# Nanobody variants against a DksA/TraR zinc finger protein

The starting design is a 118-residue nanobody that sits on a mostly helical face of its target, a DksA/TraR C4-type zinc finger domain-containing protein from Candidatus Gottesmanbacteria. Nothing here is measured: structures and outcomes alike are computed predictions.

Target sequence: MKMKFPHNLIDGIYQNLVGLKDKIEKRISSLKMQDPYSDPDRVNDNAASDTDAKEESTHERTEAIEKVLKSSLEEINLALERIKKGTYGKCLNCRKKISLDRLAIKPTALYCVECERKKEK

Starting binder: EVQLVESGGGLVQPGRSLTLSCAASGFTFGPGLDGWYRQAPGKQRELVAAIVLGVPYYADSVKGRFTISRDNAKNSIYLQMNSLRPEDTALYYCAAVLEVRGEPKRYWGQGTQVTVSS

Numbering is sequential along each chain, not by an antibody scheme. The binder's CDR2 loop lies against target Pro6, Leu9, Gly12 and Asn16, reaching Ala104 and Pro107. CDR1 touches target Leu100, while CDR3 covers target Ile105 and Val113 and forms salt bridges with Asp101 and Arg117.

## CDR2 and the Asp101 salt bridge

Does mutating binder Tyr58 to Lys and Arg106 to Asp strengthen, weaken or preserve binding?

It weakens it greatly, by this prediction. Tyr58 only grazes target Asn8, but Arg106 pairs with target Asp101. The mutant cannot be placed reliably; setting one acid against another is a plausible cause.

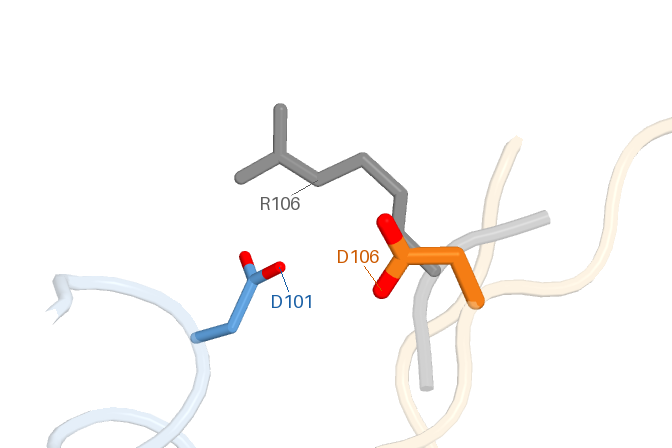
Binder Arg106 to Asp beside target Asp101, with the old side chain gray, the new one orange and the target blue. Each close-up shows one of several predicted models, with close polar atoms joined by dashes; the text follows the consensus of the predictions, so the two can differ.

Do binder Val52 to Ala and Val55 to Leu affect binding?

They seem to: predicted binding weakens sharply. The valines rest on target Leu9 and Gly12, respectively, and no dependable fit emerges without them. Alanine may leave a gap, or leucine may crowd the helix.

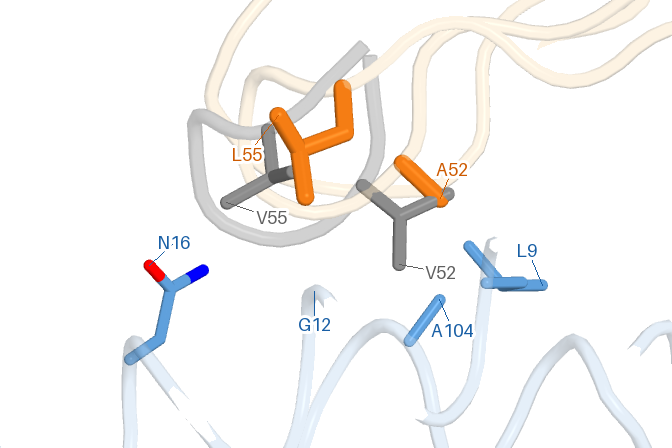
Binder Val52 to Ala and Val55 to Leu, with target Leu9, Gly12, Asn16 and Ala104.

Do binder Leu53 to Thr, Pro104 to Tyr and Arg106 to Lys damage binding?

They do; predicted binding suffers. The mutations alter Leu53's fit against target Asn16, Ala104 and Pro107, along with two partners of target Asp101. The new arrangement is uncertain, and their effects cannot be separated.

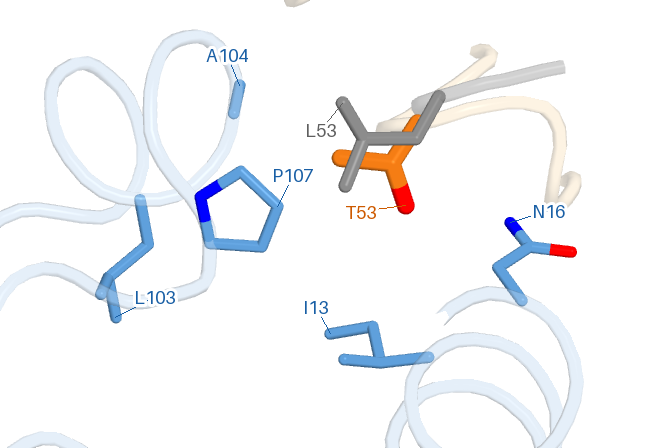
Binder Leu53 to Thr near target Asn16, Ala104 and Pro107.

Is the Leu53 to Val mutant a better binder than the baseline, still the starting design?

Yes, it is predicted to be better, and it becomes the baseline. Valine keeps the backbone hydrogen bond to target Asn16 and the packing against Ala104 and Pro107, but stops leaning on Asn16. These contacts do not clearly explain the gain.

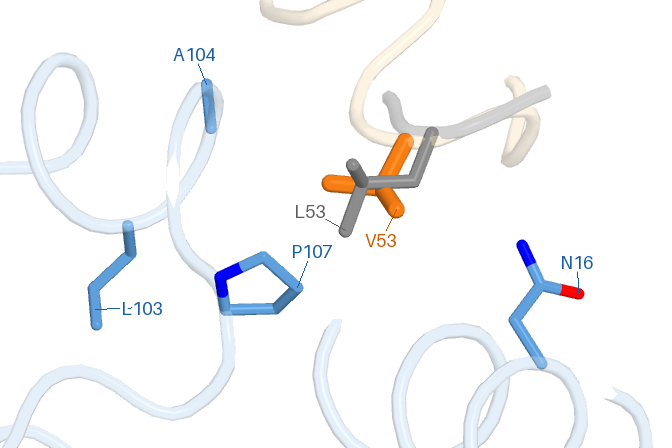
Binder Leu53 to Val near target Asn16, Leu103, Ala104 and Pro107.

## The CDR3 tip

Does binder Glu103 to Trp make the association less stable?

No, modelled stability is about the same, so Glu103 stays. Tryptophan gives up the salt bridge to target Arg117 but spreads across Val113, Glu116, Arg117 and Glu120. Broader packing may offset the lost charge pair.

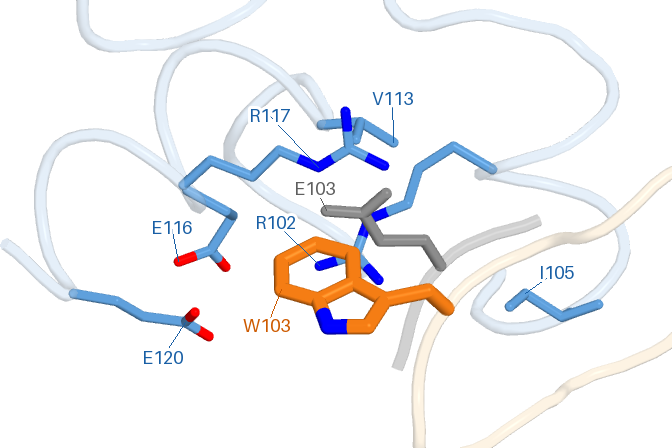
Binder Glu103 to Trp with target Val113, Glu116, Arg117 and Glu120.

What is the best estimate for binder Gly102 to Val: stronger, weaker or unchanged binding?

Weaker, by this prediction. Glycine brushes target Arg102 and Ile105, and valine only Arg102. So little contact is involved that the cost may lie in loop shape, since glycine permits turns that valine resists.

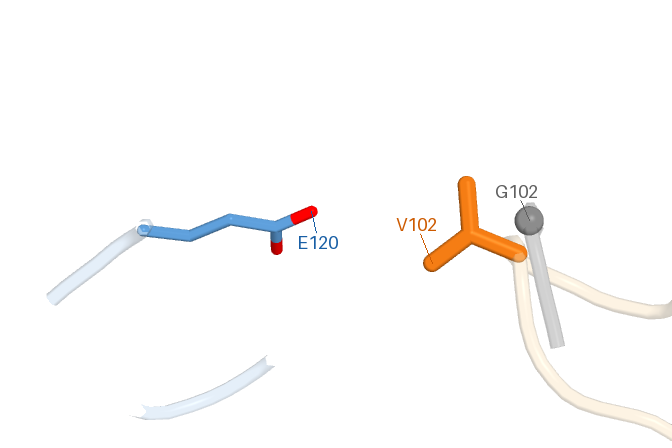
Binder Gly102 to Val with target Glu120.

## Around the target's first helix

Do binder Pro31 to Gly and Val55 to Ser change how well it binds?

Apparently so: predicted binding improves, and both join Val53 in the baseline. Where Val55 lies against target Leu9 and Gly12, serine stays on Gly12 and hydrogen bonds to its backbone and to Asn16. A small hydroxyl plausibly suits the backbone that glycine leaves exposed. Gly31 only skims target Ile105, but could contribute by freeing CDR1. Binder Leu33 also gains contact with target Ala104, and binder Tyr57 with target Asn8.

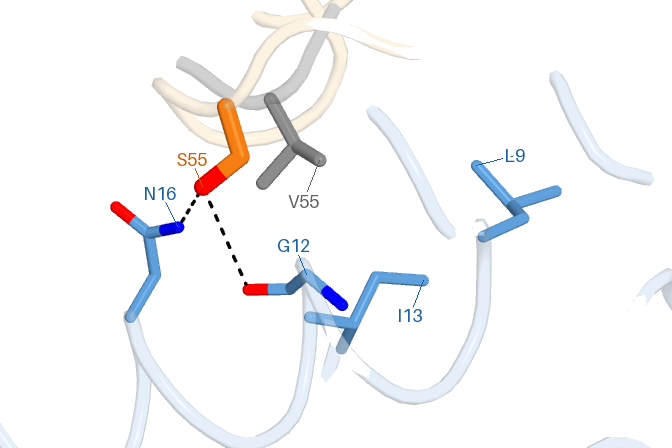
Binder Val55 to Ser with target Leu9, Gly12, Ile13 and Asn16.

Is binding harmed by binder Gly54 to Thr and Pro104 to Leu?

It is; predicted binding suffers badly, with no convincing placement. Gly54 lightly touches target Asn16, while Pro104 nestles against target Asp101, Arg102 and Val113. Replacing either glycine or proline could distort a loop.

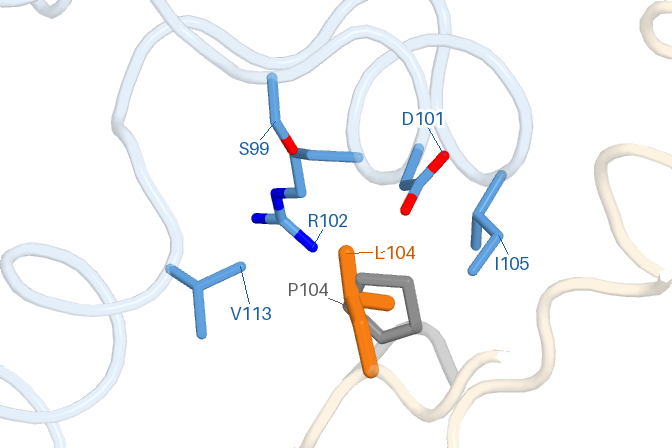
Binder Pro104 to Leu near target Asp101, Arg102 and Val113.

Does the binder with Tyr58 to Arg outperform the baseline?

No, they are predicted to be on par, and Tyr58 stays. Both residues hydrogen bond to target Asn8 through their backbone, which probably makes the side chain less important.

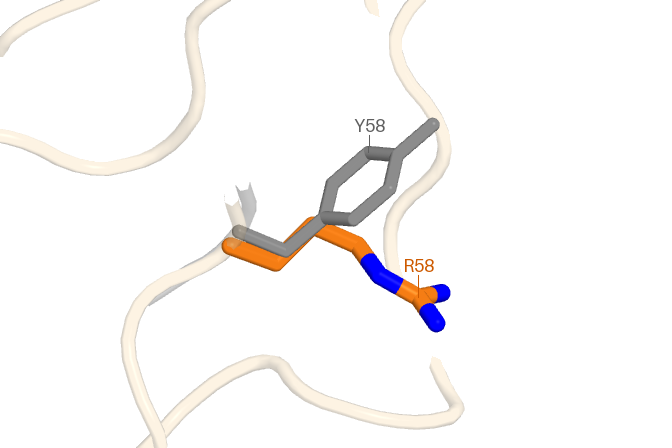
Binder Tyr58 to Arg, with no target residue close enough to draw.

Do binder Gly54 to Glu, Ser55 to Glu and Pro104 to Asn destabilize the association?

Yes, it is predicted to be far less stable, and its geometry is unresolved. Glutamates may be too large for the close approach to target Gly12 and Asn16, and asparagine lacks the ring that meets target Val113.

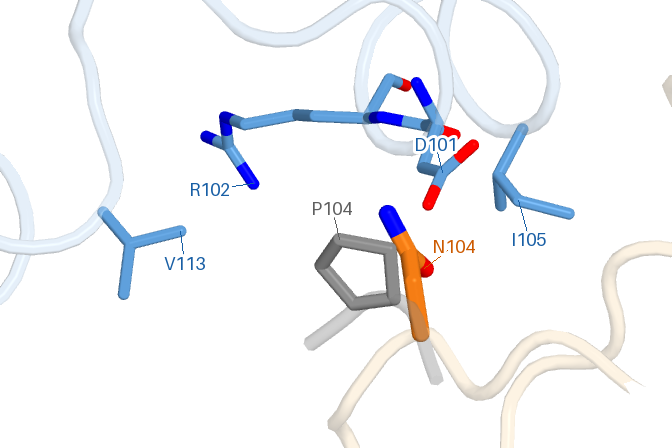
Binder Pro104 to Asn near target Asp101, Arg102, Ile105 and Val113.

Would binder Tyr57 to Ile and Leu98 to Trp strengthen, weaken or preserve binding?

They weaken it greatly, as modelled. Position 57 trades target Pro6 and Asn8 for Gly12 while keeping Leu9; position 98 still hardly reaches target Ile105. The binder shifts, its framework meeting target Met3 and Lys4. Binder Leu33 and Val52 lose their packing on target Leu100 and Leu9, and binder Val53 loses its hydrogen bond. The tyrosine ring may help hold the usual orientation.

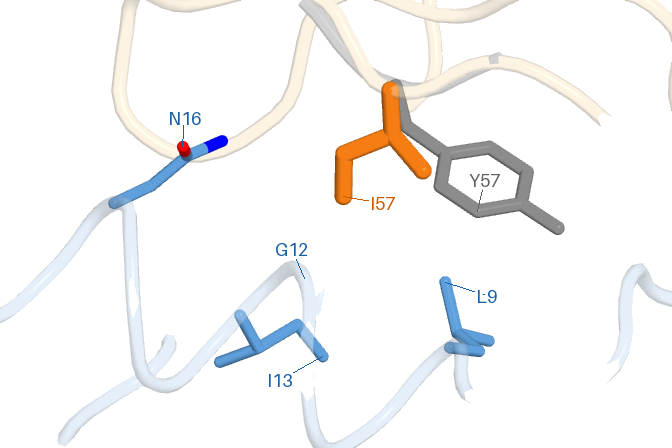
Binder Tyr57 to Ile near target Leu9 and Gly12, with the old binder laid onto the new pose.

## The loops facing target Leu100 through Glu120

Do binder Gly31 to Leu and Glu103 to Val influence binding?

They seem to: predicted binding falls steeply, leaving no trustworthy structure. Valine can neither pair with target Arg117 nor offer tryptophan's breadth, and leucine may crowd CDR1 near target Ile105.

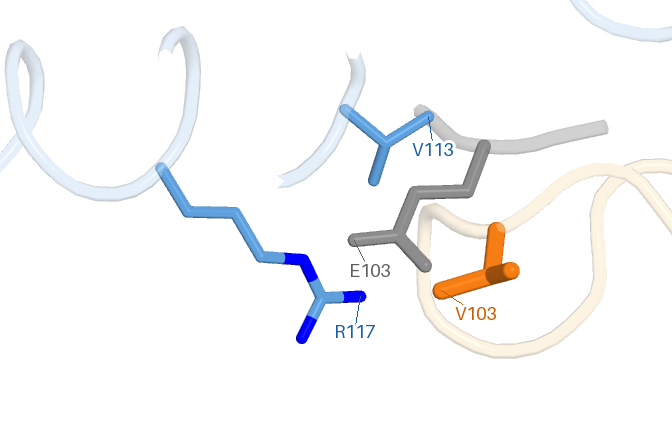
Binder Glu103 to Val with target Val113 and Arg117.

Do binder Gly32 to Tyr and Val97 to Asn impair binding?

They do, severely, in a prediction that settles on no clear fit. Gly32 just reaches target Ala104, and Val97 presses against target Asp101 and Ile105. Added bulk or added polarity could be responsible.

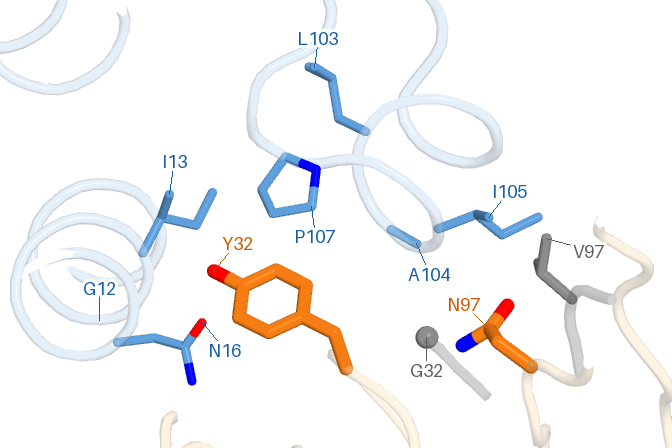
Binder Gly32 to Tyr and Val97 to Asn near target Ala104 and Ile105.

Is the mutant with Leu33 to Pro and Val97 to Gly a better binder than the baseline?

No, it is predicted to be far poorer, with its position uncertain. The mutations remove nonpolar side chains that cover target Leu100, Ala104 and Ile105, and proline may also strain the backbone.

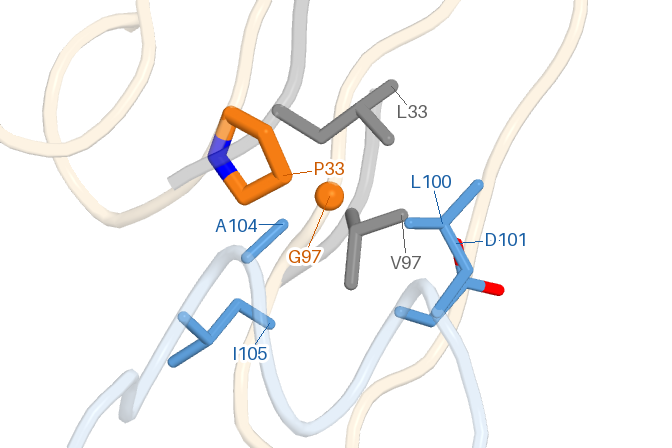
Binder Leu33 to Pro and Val97 to Gly with target Leu100, Asp101, Ala104 and Ile105.

Do binder Asp34 to Glu, Val53 to Leu and Glu103 to Trp make the association less stable?

No, it is predicted to become more stable, and all three enter the baseline. Trp103 again exchanges a salt bridge for packing from target Val113 to Glu120. Leu53 keeps valine's packing partners, but positions 53 and 55 lose their hydrogen bonds to target Asn16. Position 34 has no steady contact either way. Since tryptophan alone is neutral and valine earlier beats leucine, the source of the gain is unclear.

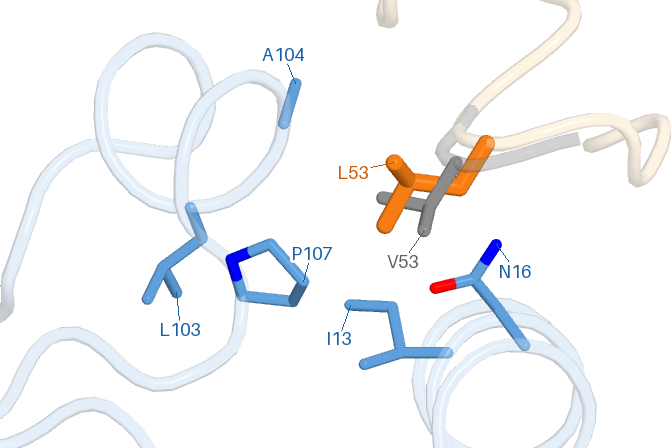
Binder Val53 to Leu near target Asn16, Ala104 and Pro107.

Does binder Val97 to Asn alone strengthen, weaken or preserve binding?

It weakens it greatly, by this prediction, and no reliable complex emerges. Valine fits against target Asp101 and Ile105; a similarly sized amide probably pays to shed water there. This mutation could suffice to explain the earlier loss alongside Gly32 to Tyr.

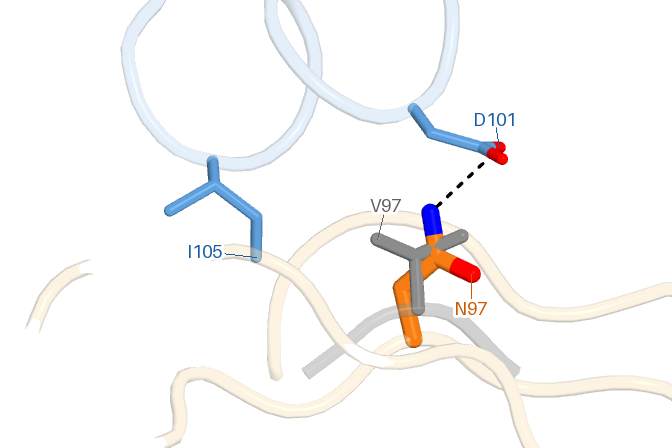
Binder Val97 to Asn with target Asp101 and Ile105.

Do binder Leu53 to Tyr, Val97 to Tyr and Pro104 to Trp affect binding?

They appear to: predicted binding is much weaker, and the new contacts are unknown. Large rings may overfill the spaces against target Ala104, Ile105 and Val113.

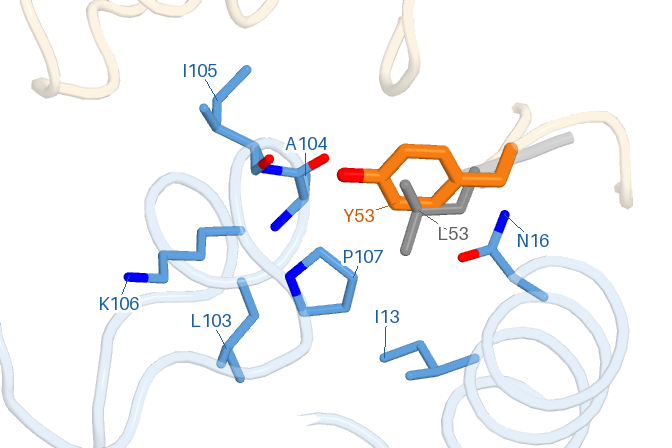
Binder Leu53 to Tyr, laid onto the earlier design's pose, near target Asn16, Ala104 and Pro107.

## The whole interface

The best design carries Pro31 to Gly, Asp34 to Glu, Val55 to Ser and Glu103 to Trp, with leucine back at position 53. It is predicted to bind far better than the start, with moderate confidence in the modelled interface.

Final binder: EVQLVESGGGLVQPGRSLTLSCAASGFTFGGGLEGWYRQAPGKQRELVAAIVLGSPYYADSVKGRFTISRDNAKNSIYLQMNSLRPEDTALYYCAAVLEVRGWPKRYWGQGTQVTVSS

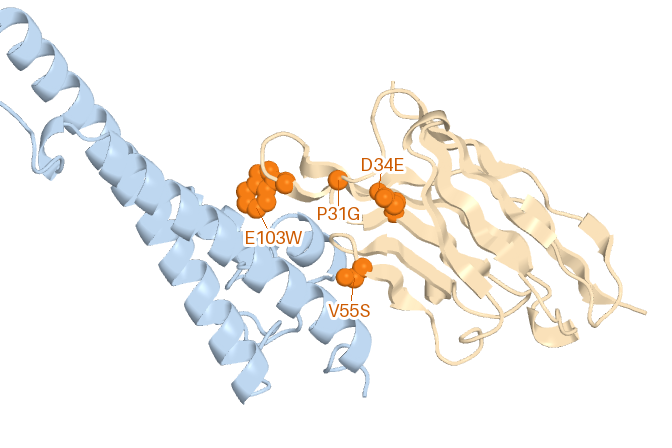
The final complex, with the target pale blue, the binder pale orange and side chains that differ from the start as orange spheres.

The predictions favor compact, nonpolar packing at the center, most clearly binder Val97 against target Asp101 and Ile105. Combined mutants also suggest keeping binder Leu33, Val52, Tyr57 and Pro104, plus Arg106 opposite target Asp101. Binder position 53 suits valine or leucine, 55 a small residue such as serine, and 103 either a salt-bridging glutamate or a broad tryptophan. The predictions disfavor asparagine at binder position 97 and valine in place of Gly102 and, less directly, bulky residues at 54 and 55 or large rings at 53, 97 and 104.